# Antibody loops against a bacterial antibiotic biosynthesis monooxygenase

The target, a bacterial antibiotic biosynthesis monooxygenase: MTFWSMLTTKVDADAAASTIDVFVKRRCIEESAETIPGFRHGQLLQSTEDPGVLCVLCSWDDKASYQQWLDSPLRAAQFPDLQGINASDLVTGMFETVHDVAKP

The starting antibody Fv: VH: QVQLQQPGAELVKPGASVKMSCKASGYTFTRDRVTWVKQRPGQGLEWIGDILTDILFRNYNEKFKSKATLTVDTSSSTAYMQLRSLTSEDSAVYYCARRPRGLFSFTHPKDYWGQGTSVTVSS VL: DIVLTQSPVSLAVSLGQRATISCRASESLLNNSENRLYWYQQKPGQAPKLLIYRASNLESGIPARFSGSGSRTDFTLTIHPVEADDVATYYCQQSVNNPKTFGGGTKLEIK

The site combined strand residues such as Leu7 and Thr92, helical residues including Leu70, Arg75 and Phe79, and the stretch from Leu82 to Leu90. Numbering runs sequentially along each chain, not by an antibody scheme. Every structure and outcome here was computed, and none was measured at the bench.

## Around target Phe79

Round 1 combined heavy-chain R58T and light-chain N97R. Arg58 had grazed target Phe79, while Asn97 had no steady partner. Incorporating the pair was predicted to boost affinity, and it became the working design. Thr58 rested against Phe79, Arg97 remained unengaged, and heavy-chain Ile55 and Phe57 gained target Leu7 and Leu90, respectively. CDR-H2 may have seated better, though neither swap was isolated.

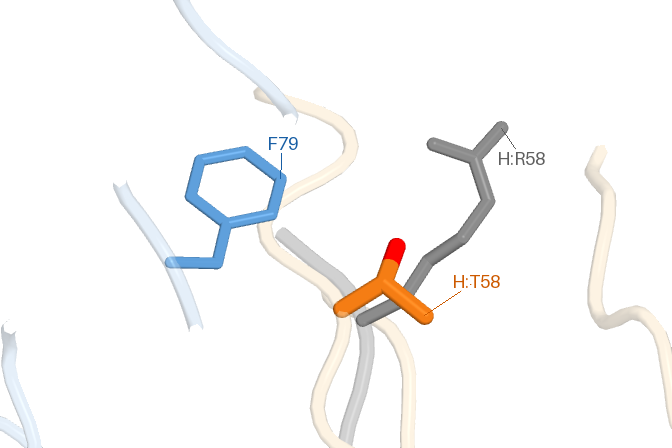
Heavy-chain R58T beside target Phe79, with the old side chain gray, the new one orange and target residues blue. Dashes in these pictures mark polar contacts in a single prediction; the text goes by what most predictions agree on, which may be fewer bonds.

Round 2 tried heavy-chain T58F, replacing the threonine against target Phe79. Placed in the working design, it seemed inconsequential for predicted binding and was dropped. Phe58 also met Phe79, but heavy-chain Phe57 lost target Leu90. Extra bulk apparently bought nothing overall.

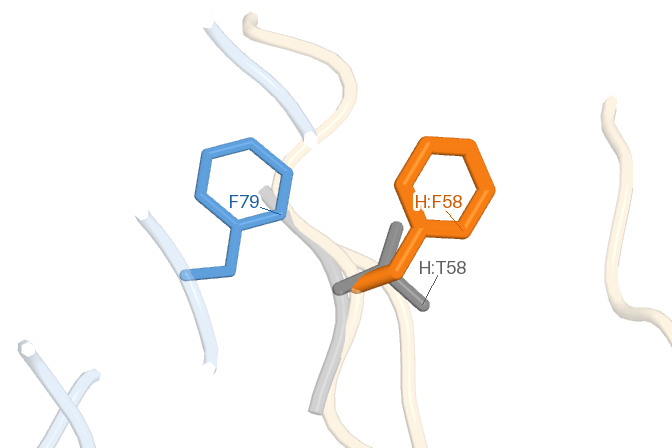
Heavy-chain T58F beside target Phe79.

## The heavy-chain loops along the strands

Round 3 paired heavy-chain R101S and F106D. Arg101 had hydrogen-bonded to target Thr92 and the Leu90 backbone, and Phe106 had leaned on Asp89 and Val91. The pair was unfavorable for predicted binding. Ser101 only brushed the target, and Asp106 had no lasting contact. Serine was probably too short for arginine's bonds, and aspartate may have been unwelcome near target Asp89.

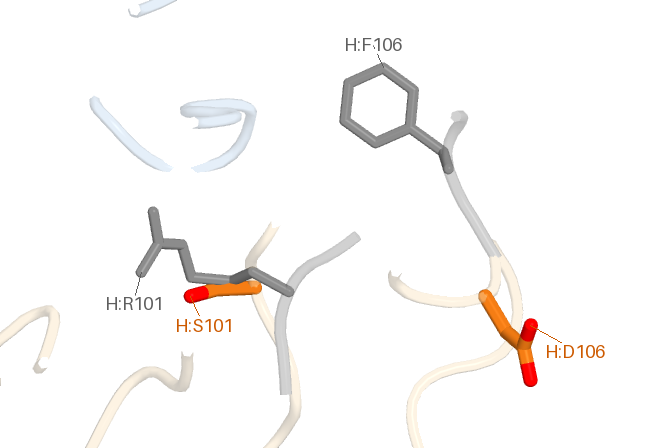
Heavy-chain R101S and F106D, with the old binder laid onto the new pose and no target residue close enough to draw.

Round 4 made heavy-chain I55T and G102E. Ile55 had nestled among target Leu7, Leu70 and Thr92, its backbone bonded to Arg75, while Gly102 skimmed Val91. Computed binding was greatly weakened relative to the working design. No reliable pose emerged, so contacts could not explain it, though a polar threonine would plausibly suit those leucines poorly.

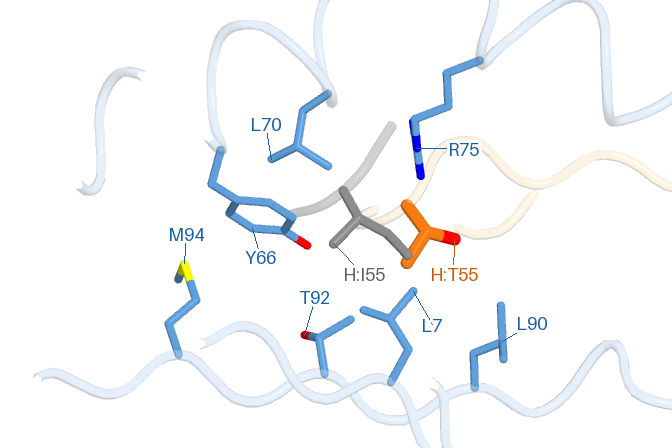
Heavy-chain I55T among target Leu7, Leu70, Arg75 and Thr92.

Round 5 tested heavy-chain F104L, replacing a ring that lay against target Met6 and Phe95. For this swap, predicted binding improved, and it was carried forward. Leu104 made no steady contact, but the pose shifted. Heavy-chain Arg33 and Leu52 reached target Ala87, and Arg33 also met Ser88, while Thr58 and Phe106 lost their packing. Removing the ring may have let the antibody settle more comfortably.

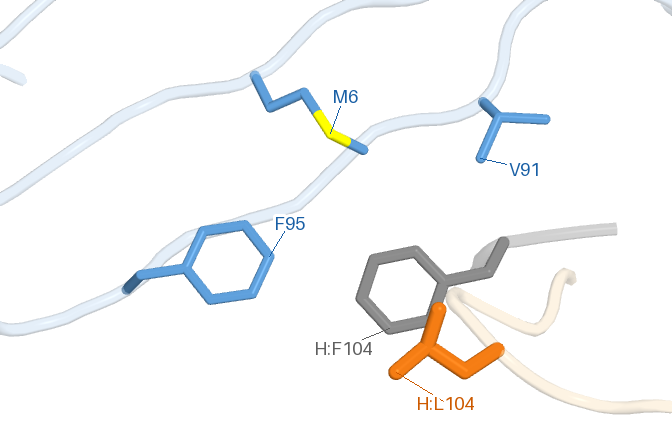
Heavy-chain F104L near target Met6, Val91 and Phe95.

Round 6 combined heavy-chain R101Y and L103I. Arg101 had still bonded to target Leu90 and Thr92, and Leu103 had touched Phe95. Incorporating both was expected to reduce affinity sharply. The complex could not be placed with confidence, leaving the cause uncertain. Tyrosine, like serine, may have been unable to reproduce arginine's bonds.

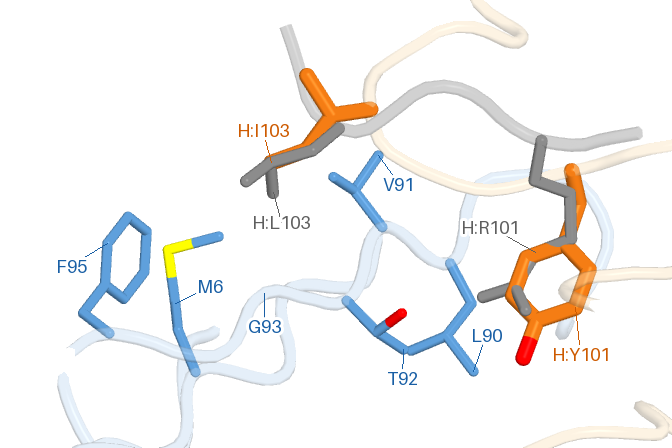
Heavy-chain R101Y and L103I near target Leu90, Thr92 and Phe95.

Round 7 introduced heavy-chain D50S and I55L. Asp50 had brushed target Ala87 and Ser88, while Ile55 contacted Leu7, Leu70, Leu90 and Thr92. In the working design, the pair seemed strongly unfavorable to predicted binding. Ser50 made no steady contact, Leu55 missed Leu70, and the pose moved, costing heavy-chain Arg31 its bond to the target Thr92 backbone. Shape may matter at position 55 as much as hydrophobicity, although D50S could share the blame.

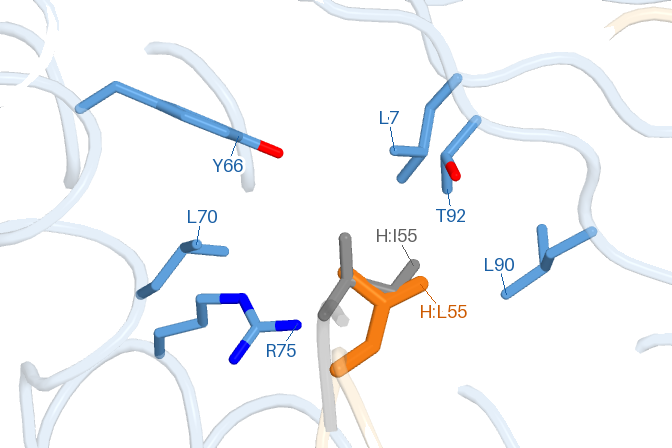
Heavy-chain I55L among target Leu7, Leu70, Leu90 and Thr92.

## Target Gln83 to Ser88 and the neighboring CDR-H3

Round 8 paired heavy-chain R33E and L103A. Arg33 had lain against target Ala87 and Ser88, and Leu103 against Phe95. The pair was favorable for predicted binding and entered the working design. Glu33 hydrogen-bonded to Ser88, while Ala103 left the interface. A carboxylate is a good partner for a serine hydroxyl, which might explain the gain, but trimming position 103 could also have helped.

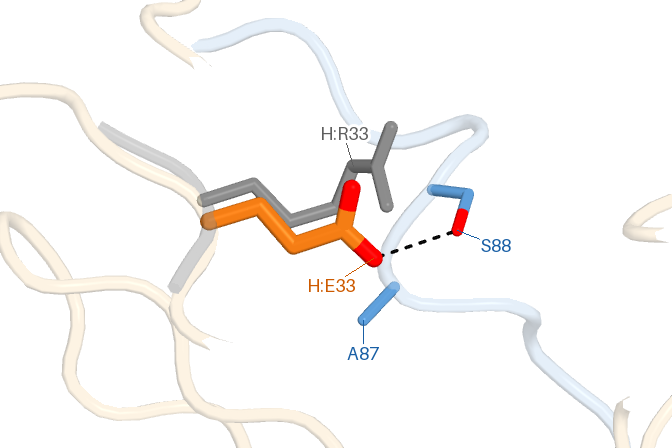
Heavy-chain R33E beside target Ala87 and Ser88.

Round 9 made heavy-chain N59F and light-chain V96L. Asn59 had hydrogen-bonded to target Gln83 and the backbones of Ile85 and Ala87, while Val96 grazed Asn86. Modelled binding fell far below that of the working design. Leu96 still grazed Asn86, but Phe59 merely leaned on Gln83 and Ala87. Heavy-chain Glu33 also lost its Ser88 bond, and Phe57 lost Ile85 and Ala87. A ring cannot replace an amide's hydrogen bonds, making N59F the likelier cause.

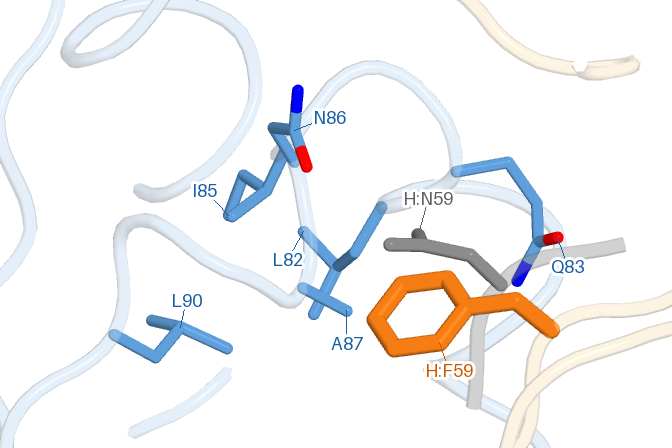
Heavy-chain N59F beside target Gln83, Ile85 and Ala87.

Round 10 tried heavy-chain G102P, where glycine had no lasting target contact. With this swap, predicted binding was essentially unaffected, and glycine stayed. Proline made no contact either, and the loop apparently tolerated its rigidity.

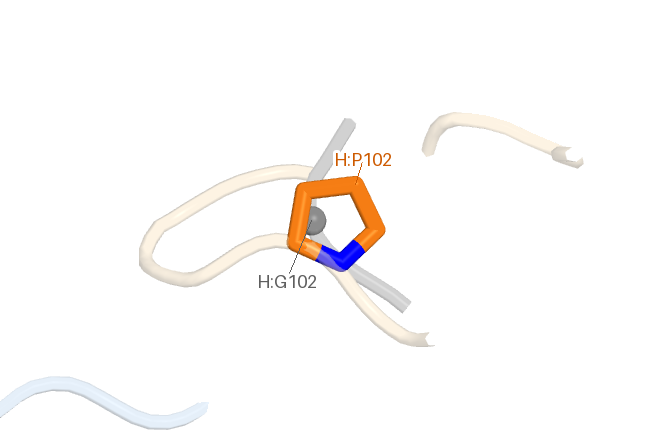
Heavy-chain G102P, with no target residue close enough to draw.

Round 11 combined heavy-chain T58Y and L104P. The Thr58 backbone had bonded to target Gln83, and Leu104 had skimmed Val91. Incorporating them was predicted to leave affinity about the same, so neither was kept. Tyr58 retained the bond and lay against Phe79 and Gln83, while Pro104 had no steady partner. Heavy-chain Tyr60 lost its backbone bond to Gln83, perhaps offsetting the added packing.

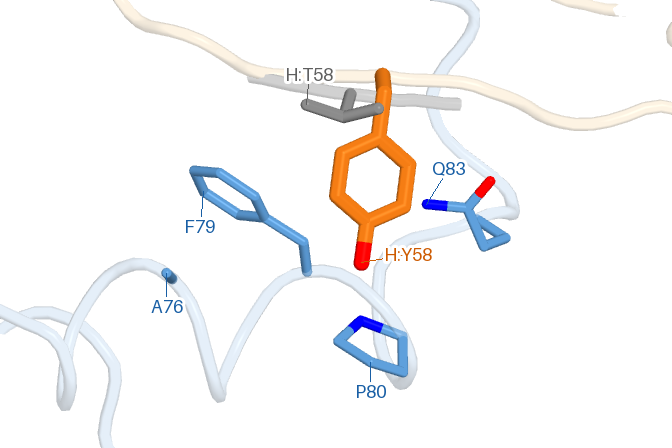
Heavy-chain T58Y near target Phe79 and Gln83.

Round 12 made light-chain N98A and K100S. Asn98 had brushed target Ile85 and Asn86, and Lys100 had hydrogen-bonded to Asn86 and Ser88. Placed in the working design, the pair seemed unfavorable to predicted binding. Neither new residue held on to the target, and heavy-chain Arg101 lost its Thr92 bond. Lysine's long reach was probably missed.

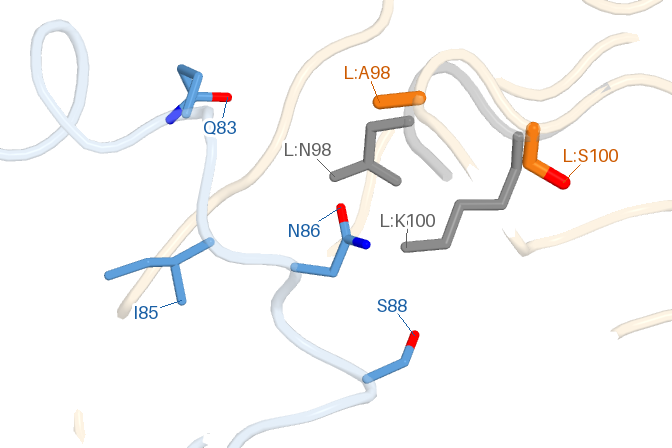
Light-chain N98A and K100S near target Ile85, Asn86 and Ser88.

## CDR-H2 against the helical face

Round 13 paired heavy-chain I55V and F57I. Ile55 had contacted target Leu7, Leu70 and Thr92, while Phe57 sat among Phe79, Leu82, Ile85, Ala87 and Leu90. The pair was highly unfavorable for predicted binding. With no trustworthy pose, the new contacts were unknown, but the smaller side chains may have underfilled this hydrophobic surface.

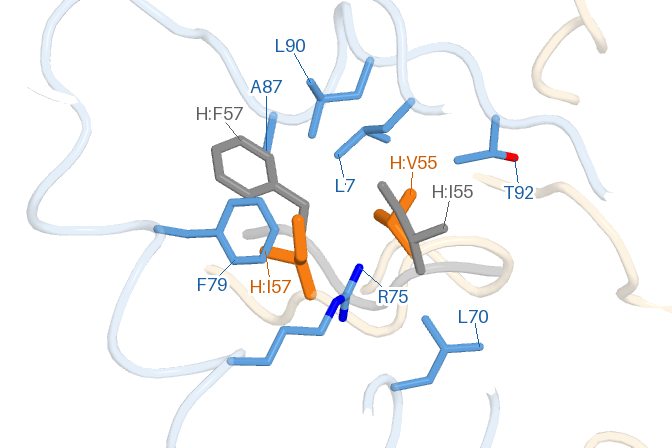
Heavy-chain I55V and F57I near target Leu7, Leu70, Phe79 and Leu90.

Round 14 combined heavy-chain L56I and light-chain S95R. Leu56 had lightly touched target Leu70, Asp71, Arg75 and Phe79, and the Ser95 backbone had bonded to Asn86. Computed binding was weakened relative to the working design. Ile56 formed a backbone bond to Arg75 and Arg95 kept the Asn86 bond, so local contacts explained little. Farther away, heavy-chain Arg101 lost its Thr92 bond, which may have mattered.

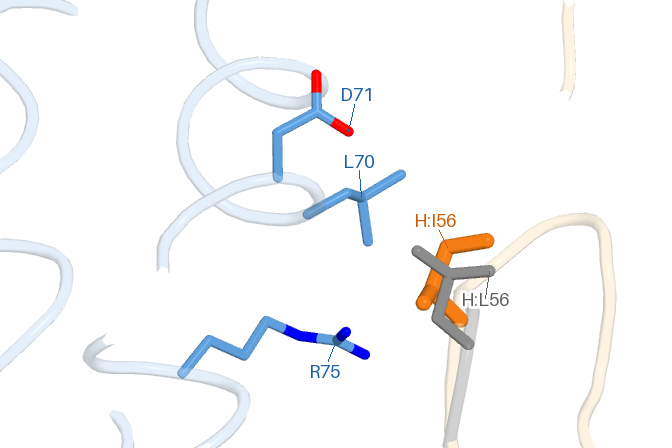
Heavy-chain L56I near target Leu70, Asp71 and Arg75.

Round 15 made heavy-chain I55A and T58F. Ile55 had been tucked against target Leu7, Leu70 and Thr92, and the Thr58 backbone had bonded to Gln83. With this pair, predicted binding suffered badly. Ala55 kept only the backbone bond to Arg75. Phe58 met Phe79, but heavy-chain residues 58 to 60 lost their bonds to Gln83. Since T58F alone had been neutral in an earlier design, I55A was the likelier cause.

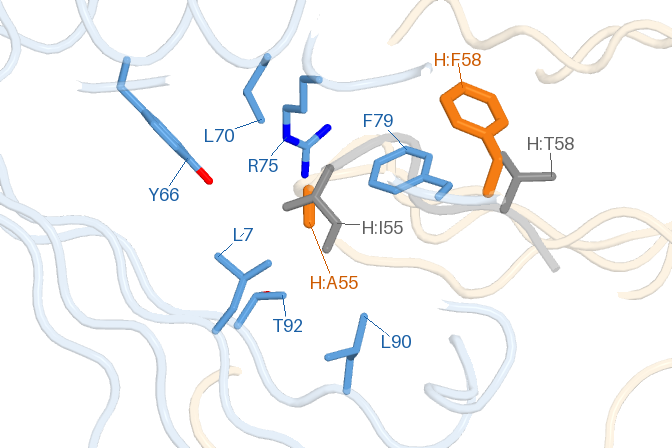
Heavy-chain I55A and T58F near target Leu7, Leu70, Phe79 and Thr92.

## The whole interface

The best design came from round 8 and carried heavy-chain R33E, R58T, L103A and F104L with light-chain N97R. Its interface was modelled confidently, and its predicted binding was far better than the starting antibody's.

Its sequence: VH: QVQLQQPGAELVKPGASVKMSCKASGYTFTRDEVTWVKQRPGQGLEWIGDILTDILFTNYNEKFKSKATLTVDTSSSTAYMQLRSLTSEDSAVYYCARRPRGALSFTHPKDYWGQGTSVTVSS VL: DIVLTQSPVSLAVSLGQRATISCRASESLLNNSENRLYWYQQKPGQAPKLLIYRASNLESGIPARFSGSGSRTDFTLTIHPVEADDVATYYCQQSVRNPKTFGGGTKLEIK

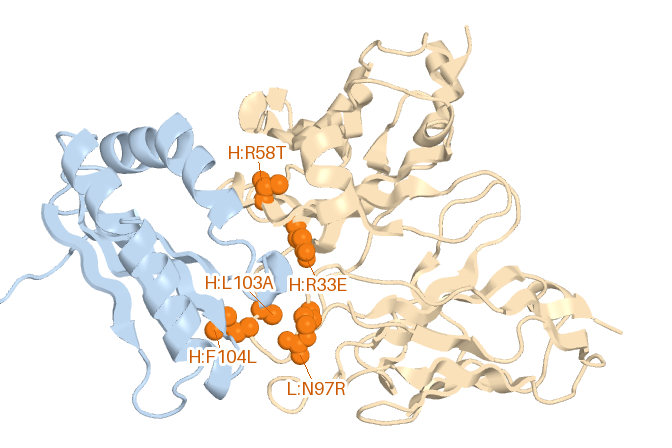
The final complex, with the target pale blue, the binder pale orange and side chains that differ from the start as orange spheres.

## What the target wants

The predictions favored a hydrophobic CDR-H2 core, with heavy-chain Ile55 against target Leu7 and Leu70, and Phe57 between Phe79 and Leu90. Every replacement of Ile55 fared much worse, though always alongside another swap.

Around that core, they favored polar side chains with the reach to hydrogen-bond. Heavy-chain Arg31, Asp54 and Arg101 engaged target Thr92, Asn59 held Gln83 and the nearby backbone, and Glu33 met Ser88. Light-chain Lys100 bonded to Asn86 and Ser88, while light-chain Arg36 and Arg97 formed salt bridges with target Asp89 and Asp12, respectively.

Heavy-chain positions 58 and 102 tolerated some variety, and position 104 did better without its ring. The predictions argued against shrinking or reshaping the hydrophobic core, and against trading the hydrogen-bonding side chains for short or aromatic ones.